# Mutating a nanobody against a cyanobacterial polyketide cyclase/dehydrase

The target, a polyketide cyclase/dehydrase from Cyanophyceae: MNAAEQVTDFQLASKIAAVVNLFRSKFPDAKADMKPWANDPDTREWMDPDSIDIGFHLPGWSPRFQSRSILVQIRFYRDPLEASHRAIGIDVAGFTHQGEQWRFSTVGNWEFEGRAQPKEAIADQLREFCRQSFDLFNAETPA

The starting nanobody, numbered sequentially rather than by an antibody scheme: DVQLQASGGGSVQAGGSLRLSCVASQNLGFSYGFGWYRQVPGSQRERVALIVEGVTIYAGSVEGRFTISRDNAKNSIYLQMNNLKPEDSAVYYCRAERSDSYWGQGTQVTVSS

Structure prediction before any mutation:
């Protein structure tokens, strides 16, 4: 589901902000989009209620990313008694006007799949982004 | 103790604009999150907009029409509300939060058709 719709409190907002700012620190030309999915009945049918989805738009198609847009999906577990969120998986996918070009998943051996792949320098940064995002999202309140 | 003072509410016709302000009694650090919430009688208070460390998040019903901003020099948070609809009528509350949480007093917004 879009991050704009999933965020109900400041604790979750702070975690999302940390992830967004981390992505921007690695990829300063990317523009964050808290509502990457259109708000219509057909698109809503495809959204996963157990994921937090954030879009990142590049200035245009990028040969380094092999995409024009990046979708970050943070899959979480919600404790129904504590109303807390812990990240259990992160997907990163590259899109063009022709749809999804590649996907990386932390629950699937940390490998890129698809018709294209980011260049290795970008792929390494995306792997590191996912590692650091787990730490940021699952971190206890900082001192 | 931090005090938050909300102001700027009033009555406007549909399509009009209002700017809400929220002034903190002391300088709050960048790590504080700020937000605007609204409540209609008989309903739960709902999130309208949040700003946390430069990242803004909006309720779907107000996206593209409302803009939250923060002015650290004035210890102030704003909500610019454009193209107002009768459904936007509510008491609006500002909030500041980190490890502690503070609420402002409400300011009434009334939008007539």
């Amino acid at each position: 589901m879009n991050a704009a719709e999933q965020v109900t409190d400041f604790q979750l907002a702070s975690k999302i902000a940390a992830v967004v700012n981390l992505f921007r620190s690695k990829f300063p030309d990317a523009k964050a989009d808290m509502k990457p999915w259109a708000n219509d009945p057909d698109t809503r049918e495809w959204m996963d209620p157990d994921s937090i989805d954030i879009g990142f738009h590049l200035p245009g198609w990028s040969p380094r990313f092999q995409s024009r847009s990046i979708l970050v999906q943070i899959r979480f577990y919600r404790d129904p008694l504590e109303a807390s969120h812990r990240a259990i998986g992160i997907d990163v996918a590259g899109f063009t006007h022709q749809g999804e070009q590649w996907r990386f998943s932390t629950v699937g051996n940390w490998e890129f799949e698809g018709r294209a792949q980011p260049k290795e320098a970008i792929a390494d940064q995306l792997r590191e982004f996912c590692r650091q995002s787990f730490d940021l999202f699952n971190a206890e309140t900082p001192a | 103790d931090v005090q938050l003072q909300a102001s700027g509410g009033g009555s406007v016709q549909a399509g009009g604009s209002l700017r809400l302000s929220c002034v903190a009694s002391q300088n709050l650090g960048f790590s504080y999150g700020f937000g605007w919430y609204r409540q209609v009688p008989g309903s739960q208070r709902e999130r309208v907009a949040l700003i946390v460390e430069g990242v803004t998040i909006y309720a779907g019903s107000v996206e593209g029409r409302f803009t939250i901003s923060r002015d650290n020099a004035k210890n102030s948070i704003y909500l610019q509300m454009n193209n107002l609809k009768p459904e936007d009528s509510a008491v609006y509350y500002c909030r500041a939060e980190r490890s502690d949480s503070y609420w402002g007093q409400g300011t009434q917004v009334t939008v007539s058709s």

All structures and effects on binding were computed, not measured, and may be mistaken.

1. The first mutant had glycine in place of the nanobody's Arg98, a CDR3 residue with no lasting target contact. Predicted binding was much stronger, and this became the running best. Gly98 made no lasting contact either, so contacts did not explain the gain; glycine may have allowed a more favorable loop shape.

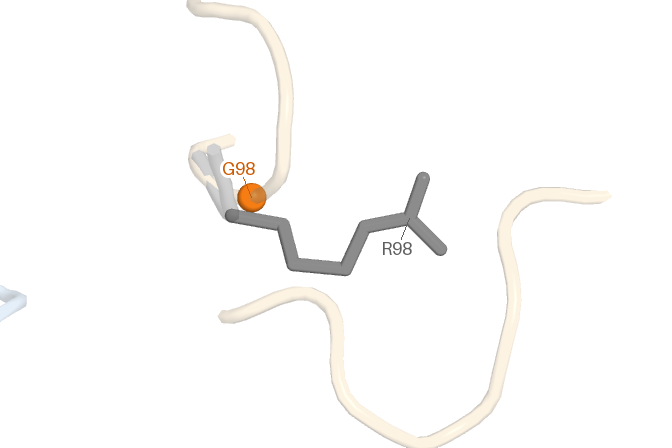
Glycine (orange) in place of Arg98 (gray), with no target residue (otherwise blue) near enough to draw. Only one of the repeated predictions is pictured each time, with dashes for its possible hydrogen bonds; a bond that most other predictions lack is treated as absent in the text.

2. Tryptophan went in place of Phe34, a CDR1 residue that grazed the target's Phe10. The mutant scored about level with the running best, and the mutation was not kept. The larger ring also only grazed Phe10, apparently adding little.

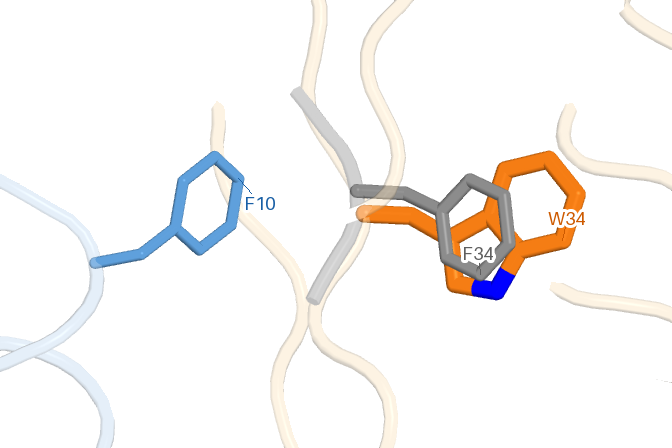
Tryptophan in place of Phe34, beside target Phe10.

3. CDR2 received valine in place of Leu50 and phenylalanine in place of Val52. Both original residues lay against target Phe10, and Val52 also met Ala13, Ser14 and Ala17. The pair was expected to reduce affinity greatly. No reliable binding arrangement emerged; shortening one side chain while enlarging another may have spoiled the fit against the target helix.

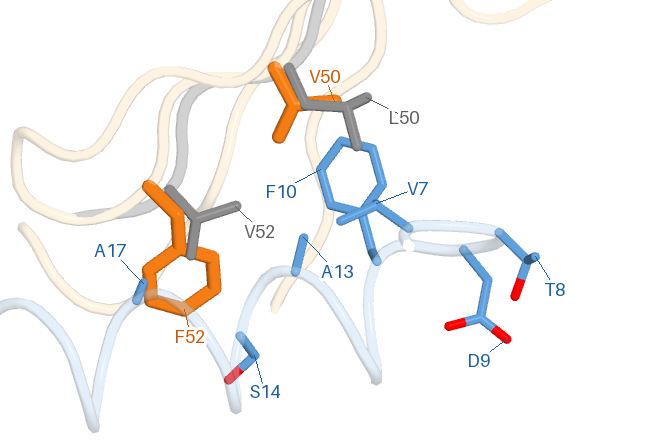
Valine in place of Leu50 and phenylalanine in place of Val52, near target Phe10, Ala13, Ser14 and Ala17.

4. This mutant carried proline in place of Gly33, which skimmed target Phe10 from CDR1, and threonine in place of Ile57, which contacted target Ala4 and Val7 from CDR2. It scored far below the running best and could not be placed confidently. Proline may have strained the backbone, or threonine may have been too small and polar for that nonpolar patch.

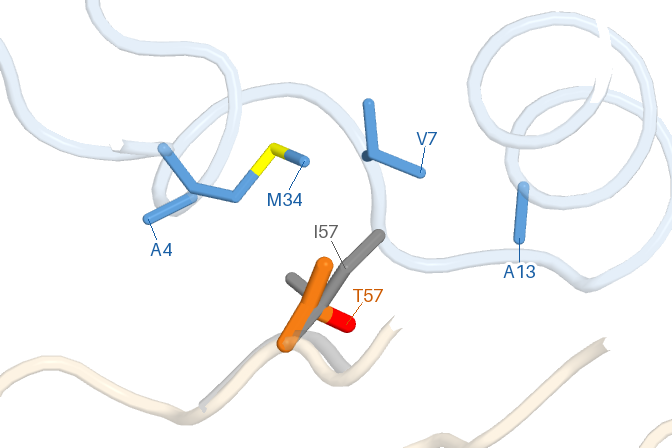
Threonine in place of Ile57, overlaid on the earlier complex near target Ala4 and Val7.

5. Aspartate went in place of Gly33, Leu50 and Glu53, and phenylalanine in place of Ile57. On the target, the first two bordered Phe10, Glu53's backbone hydrogen-bonded to Asn21, and Ile57 touched Ala4 and Val7. Predicted binding was much weaker. The backbone bond survived, and Phe57 reached target Val7, Ala13, Ile16 and Met34. Asp33 and Asp50, however, pressed against Phe10, where burying negative charges was probably costly.

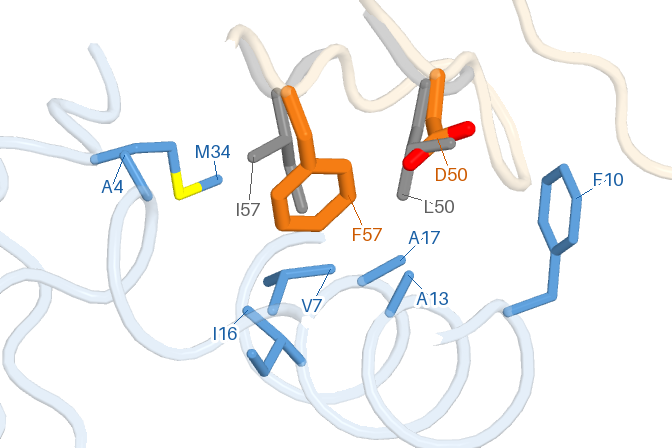
Phenylalanine in place of Ile57 and aspartate in place of Leu50, with target Val7, Phe10, Ile16 and Met34.

6. In CDR2, serine stood in place of Ile57, which rested on target Ala4 and Val7, and threonine in place of Tyr58, which brushed Ala4. Together they were expected to reduce affinity sharply. The modelled complex was uncertain, perhaps because two small polar residues offered too little hydrophobic surface.

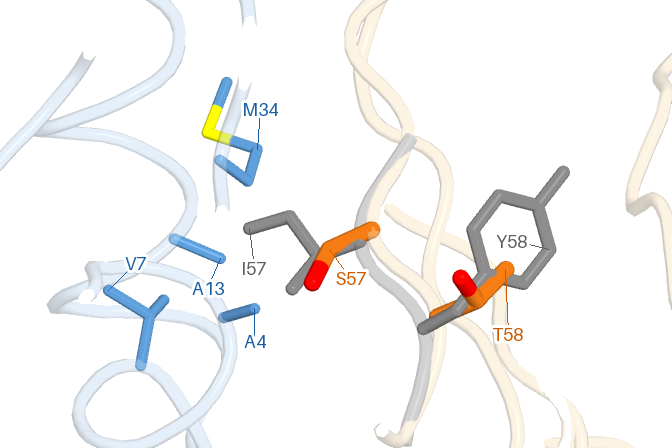
Serine in place of Ile57 and threonine in place of Tyr58, overlaid on the earlier complex near target Ala4 and Val7.

7. The next mutant combined leucine in place of Gly33, glutamate in place of Gly35, glycine in place of Val55 and phenylalanine in place of Arg95. Both CDR1 glycines grazed target Phe10, CDR3's Arg95 leaned on it, and CDR2's Val55 covered target Ala17 and Val20. It scored far below the running best. No dependable complex formed in the model, leaving crowding near Phe10 and loss of the valine's packing as possible causes.

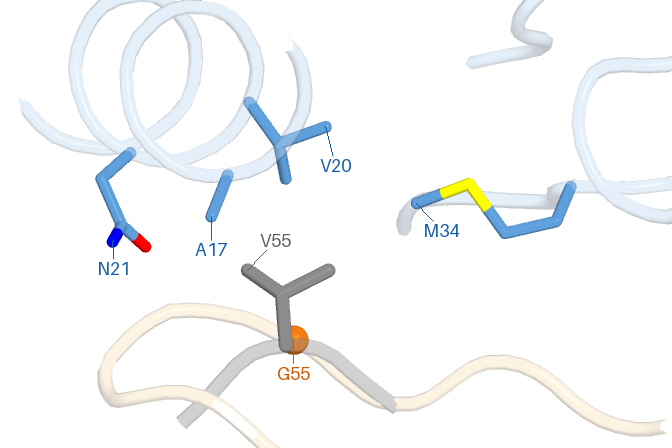
Glycine in place of Val55, overlaid on the earlier complex near target Ala17 and Val20.

8. Aspartate was put in place of Val52, which met target Phe10, Ala13, Ser14 and Ala17, and isoleucine in place of Val55, which met Ala17 and Val20. Predicted binding was far weaker, and the nanobody's placement was unresolved. A charge against this largely nonpolar helix face seemed the likelier cause, although neither mutation was tested alone.

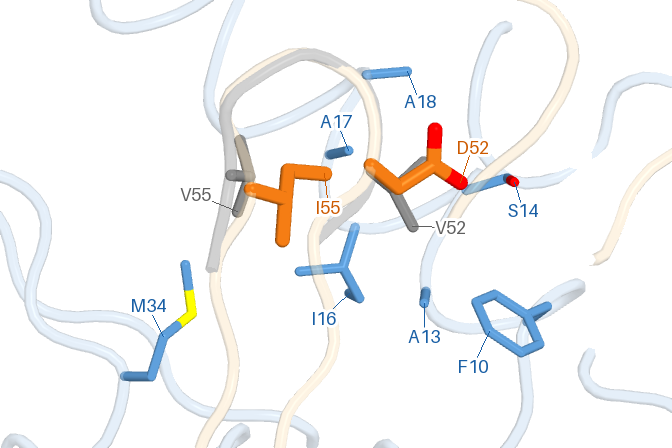
Aspartate in place of Val52 and isoleucine in place of Val55, overlaid on the earlier complex near target Ala13, Ser14 and Ala17.

9. This mutant had arginine in place of both Glu53 and Asp100, phenylalanine in place of Ile57 and glutamine in place of Glu97. Glu53's backbone had bonded to target Asn21, and Ile57 had touched Ala4 and Val7; in CDR3, Glu97 lay on target Phe10 and Asp100 had no regular partner. The set was expected to reduce affinity greatly. Arg53 and Gln97 preserved the old contacts, and Phe57 met target Val7, Ala13, Ile16 and Met34. However, framework Arg47 lost its hydrogen bond to target Ala4, and Val52 left target Ala17. The added positive charge may have shifted the nanobody.

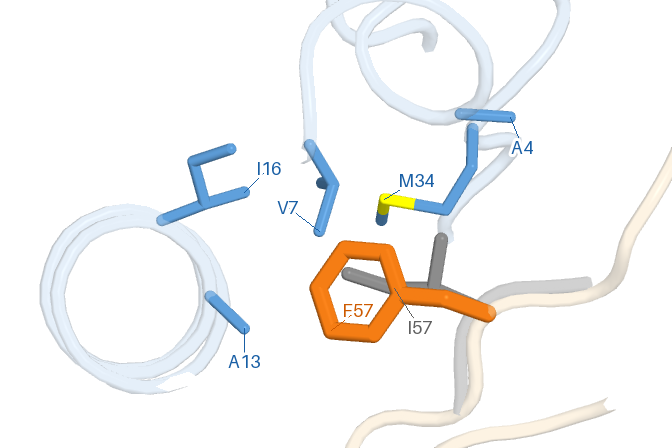
Phenylalanine in place of Ile57, with target Ala4, Val7, Ala13, Ile16 and Met34.

10. Threonine went in place of Gly35, leucine in place of both Val52 and Thr56, and phenylalanine in place of Tyr58. Val52 had sat along the target helix from Phe10 to Ala17, while Gly35, Thr56 and Tyr58 brushed target Phe10, Met34 and Ala4, respectively. The mutant scored far below the running best. Its orientation was uncertain, possibly because positions 35 and 52 had little room for extra bulk.

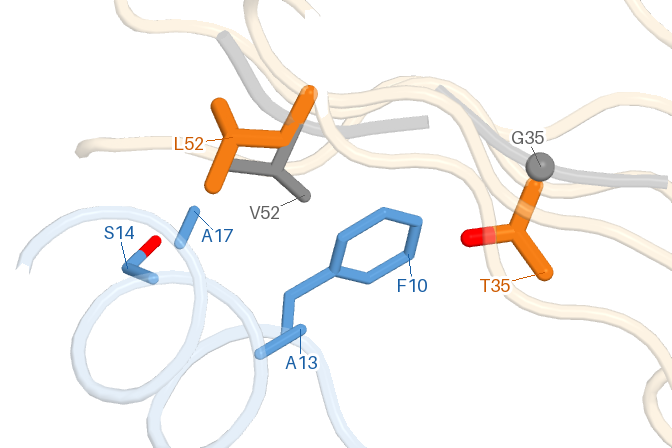
Leucine in place of Val52 and threonine in place of Gly35, overlaid on the earlier complex near target Phe10, Ala13, Ser14 and Ala17.

11. Tryptophan in place of Tyr32, a CDR1 residue without lasting target contact, was paired with phenylalanine in place of Ile57, which touched target Ala4 and Val7. Predicted binding was stronger, and both mutations joined Gly98 in the running best. Trp32 still lacked a steady partner, Phe57 spanned target Val7, Ala13, Ile16 and Met34, and Arg47 gained contact with target Thr8. The phenyl ring plausibly filled that hydrophobic patch better, a benefit perhaps masked in mutants 5 and 9, though Trp32 could also have contributed.

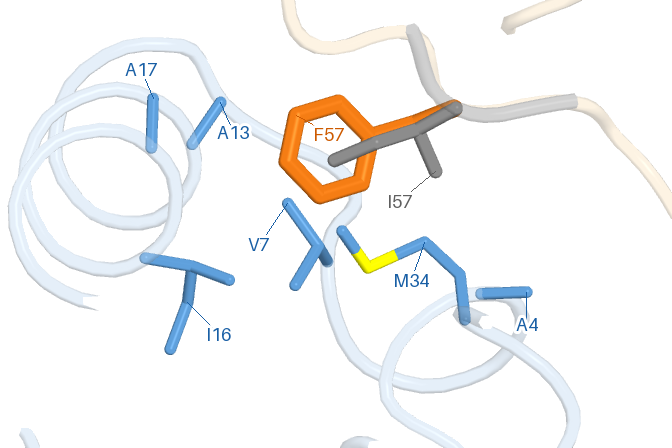
Phenylalanine in place of Ile57, among target Val7, Ala13, Ile16 and Met34.

12. The mutations here were leucine in place of Phe34, isoleucine in place of Leu50, methionine in place of Thr56 and serine in place of Arg95. Leu50 and Arg95 had rested on target Phe10, Phe34 had grazed it, and Thr56 had grazed target Met34. The combination was expected to enhance affinity and became the running best. Ile50 reached target Thr8 and Asp9 as well as Phe10, and framework Tyr37 gained a hydrogen bond to Thr8's backbone. Ser95 retained contact with Phe10, Val52 lost it, and Leu34 and Met56 stayed peripheral. Closer seating against the target loop was a likely reason, but no single mutation could be credited.

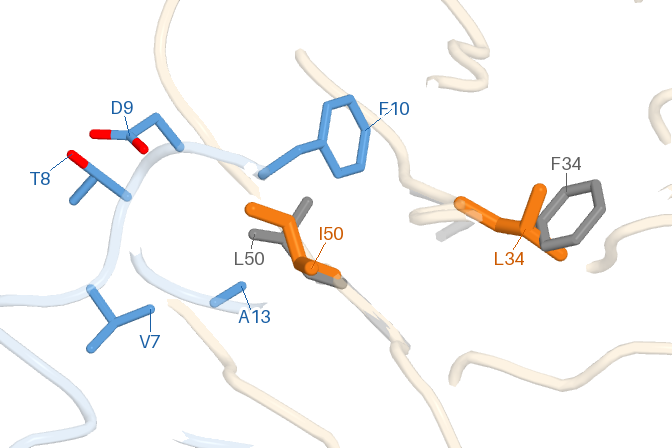
Isoleucine in place of Leu50 and leucine in place of Phe34, with target Thr8, Asp9 and Phe10.

13. Valine stood in place of Leu34, which skimmed target Phe10, and tyrosine in place of Phe57, which covered target Val7, Ala13, Ile16 and Met34. Predicted binding was much weaker. Tyr57 kept those contacts and hydrogen-bonded to the target backbone at Ala13 and Ala17, while Glu53 bonded to target Ser14 and Val52 regained Phe10. Yet Tyr37, Arg47 and Ile50 all lost target Thr8. The new bonds apparently did not repay burying a hydroxyl and loosening the hold on the loop, though Val34 may have shared the blame.

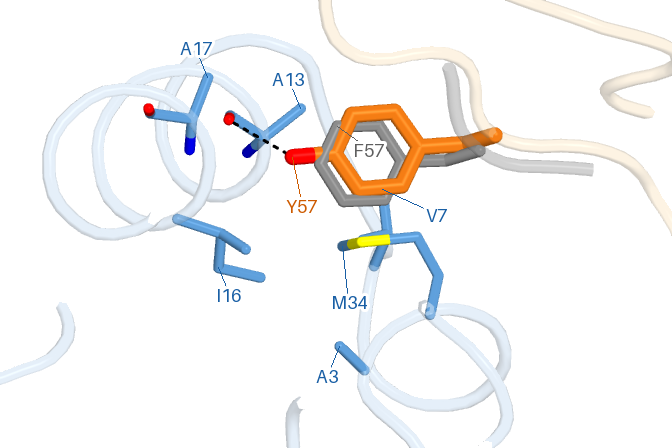
Tyrosine in place of Phe57, with target Val7, Ala13, Ile16, Ala17 and Met34.

14. Valine was tested in place of Ile50, which contacted target Thr8, Asp9 and Phe10. The mutant scored far below the running best. Val50 reached only Phe10, Tyr37 and Arg47 lost Thr8, and Ser95 lost Phe10, although Val52 regained it. Isoleucine's one extra carbon thus appeared to support a whole network of contacts.

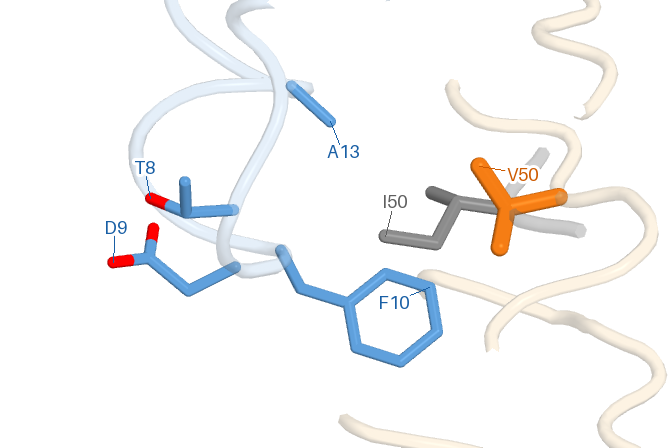
Valine in place of Ile50, with target Thr8, Asp9, Phe10 and Ala13.

15. Valine went in place of Gly35 in CDR1, and tryptophan in place of Ala96 in CDR3; both originals lightly touched target Phe10. The pair was expected to reduce affinity sharply. Neither new residue held a target contact. Tyr37 lost target Thr8 and Phe10, and Arg47 its bond to target Ala4, though Ile50 gained Ala13 and Val52 gained Phe10. The added bulk probably displaced the binding face.

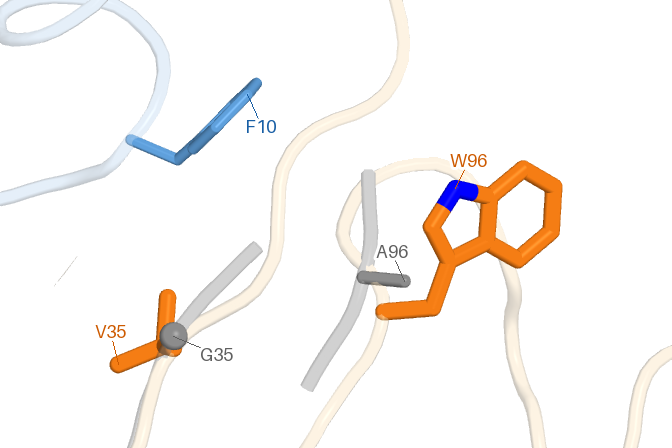
Valine in place of Gly35 and tryptophan in place of Ala96, with target Phe10.

16. CDR2 took arginine in place of Val55, which lay on target Ala17, Val20 and Met34, and tyrosine in place of Phe57, which lay on target Val7, Ala13, Ile16 and Met34. Predicted binding was far weaker. No trustworthy arrangement was found; a long charged side chain and an added hydroxyl may both have been ill suited to this hydrophobic surface.

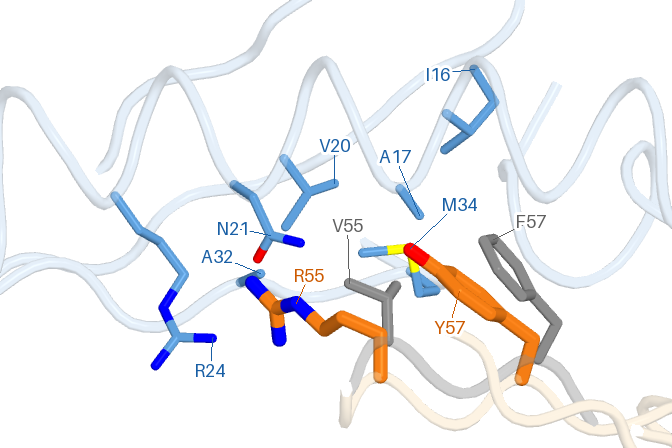
Arginine in place of Val55 and tyrosine in place of Phe57, overlaid on the earlier complex near target Ile16, Val20, Arg24 and Met34.

The best design overall was mutant 12, which carried Trp32, Leu34, Ile50, Met56, Phe57, Ser95 and Gly98 and scored far above the starting nanobody.

Its sequence: DVQLQASGGGSVQAGGSLRLSCVASQNLGFSWGLGWYRQVPGSQRERVAIIVEGVMFYAGSVEGRFTISRDNAKNSIYLQMNNLKPEDSAVYYCSAEGSDSYWGQGTQVTVSS

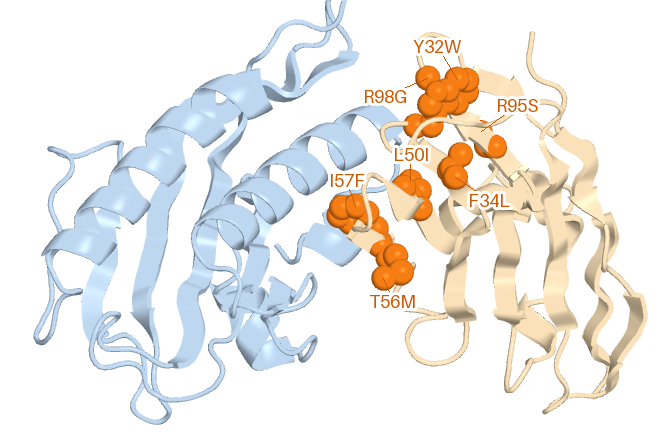
The final complex, with the target pale blue, the nanobody pale orange and the mutated side chains as orange spheres.

The predictions favored a binder whose CDR2 laid closely fitting nonpolar side chains on this target: isoleucine at 50 against target Thr8, Asp9 and Phe10, compact valines at 52 and 55 along the target helix from Ala13 to Val20, and phenylalanine at 57 over target Val7, Ala13, Ile16 and Met34. Hydrogen bonds framed this core, running from the nanobody's Tyr37 and Arg47 to the target backbone at Thr8 and Ala4, and from Glu53's backbone to target Asn21. Tyr37, Ser95 and Glu97 helped enclose target Phe10, and glycine was favored at binder position 98 despite making no steady contact.

The clearest thing to avoid was shortening Ile50 to valine. On the less direct evidence of combined mutations, the predictions also disfavored charge at binder positions 50, 52 and 55, added bulk at 33, 35, 52 and 96, and hydroxyl-bearing side chains at 57, even when they brought extra hydrogen bonds.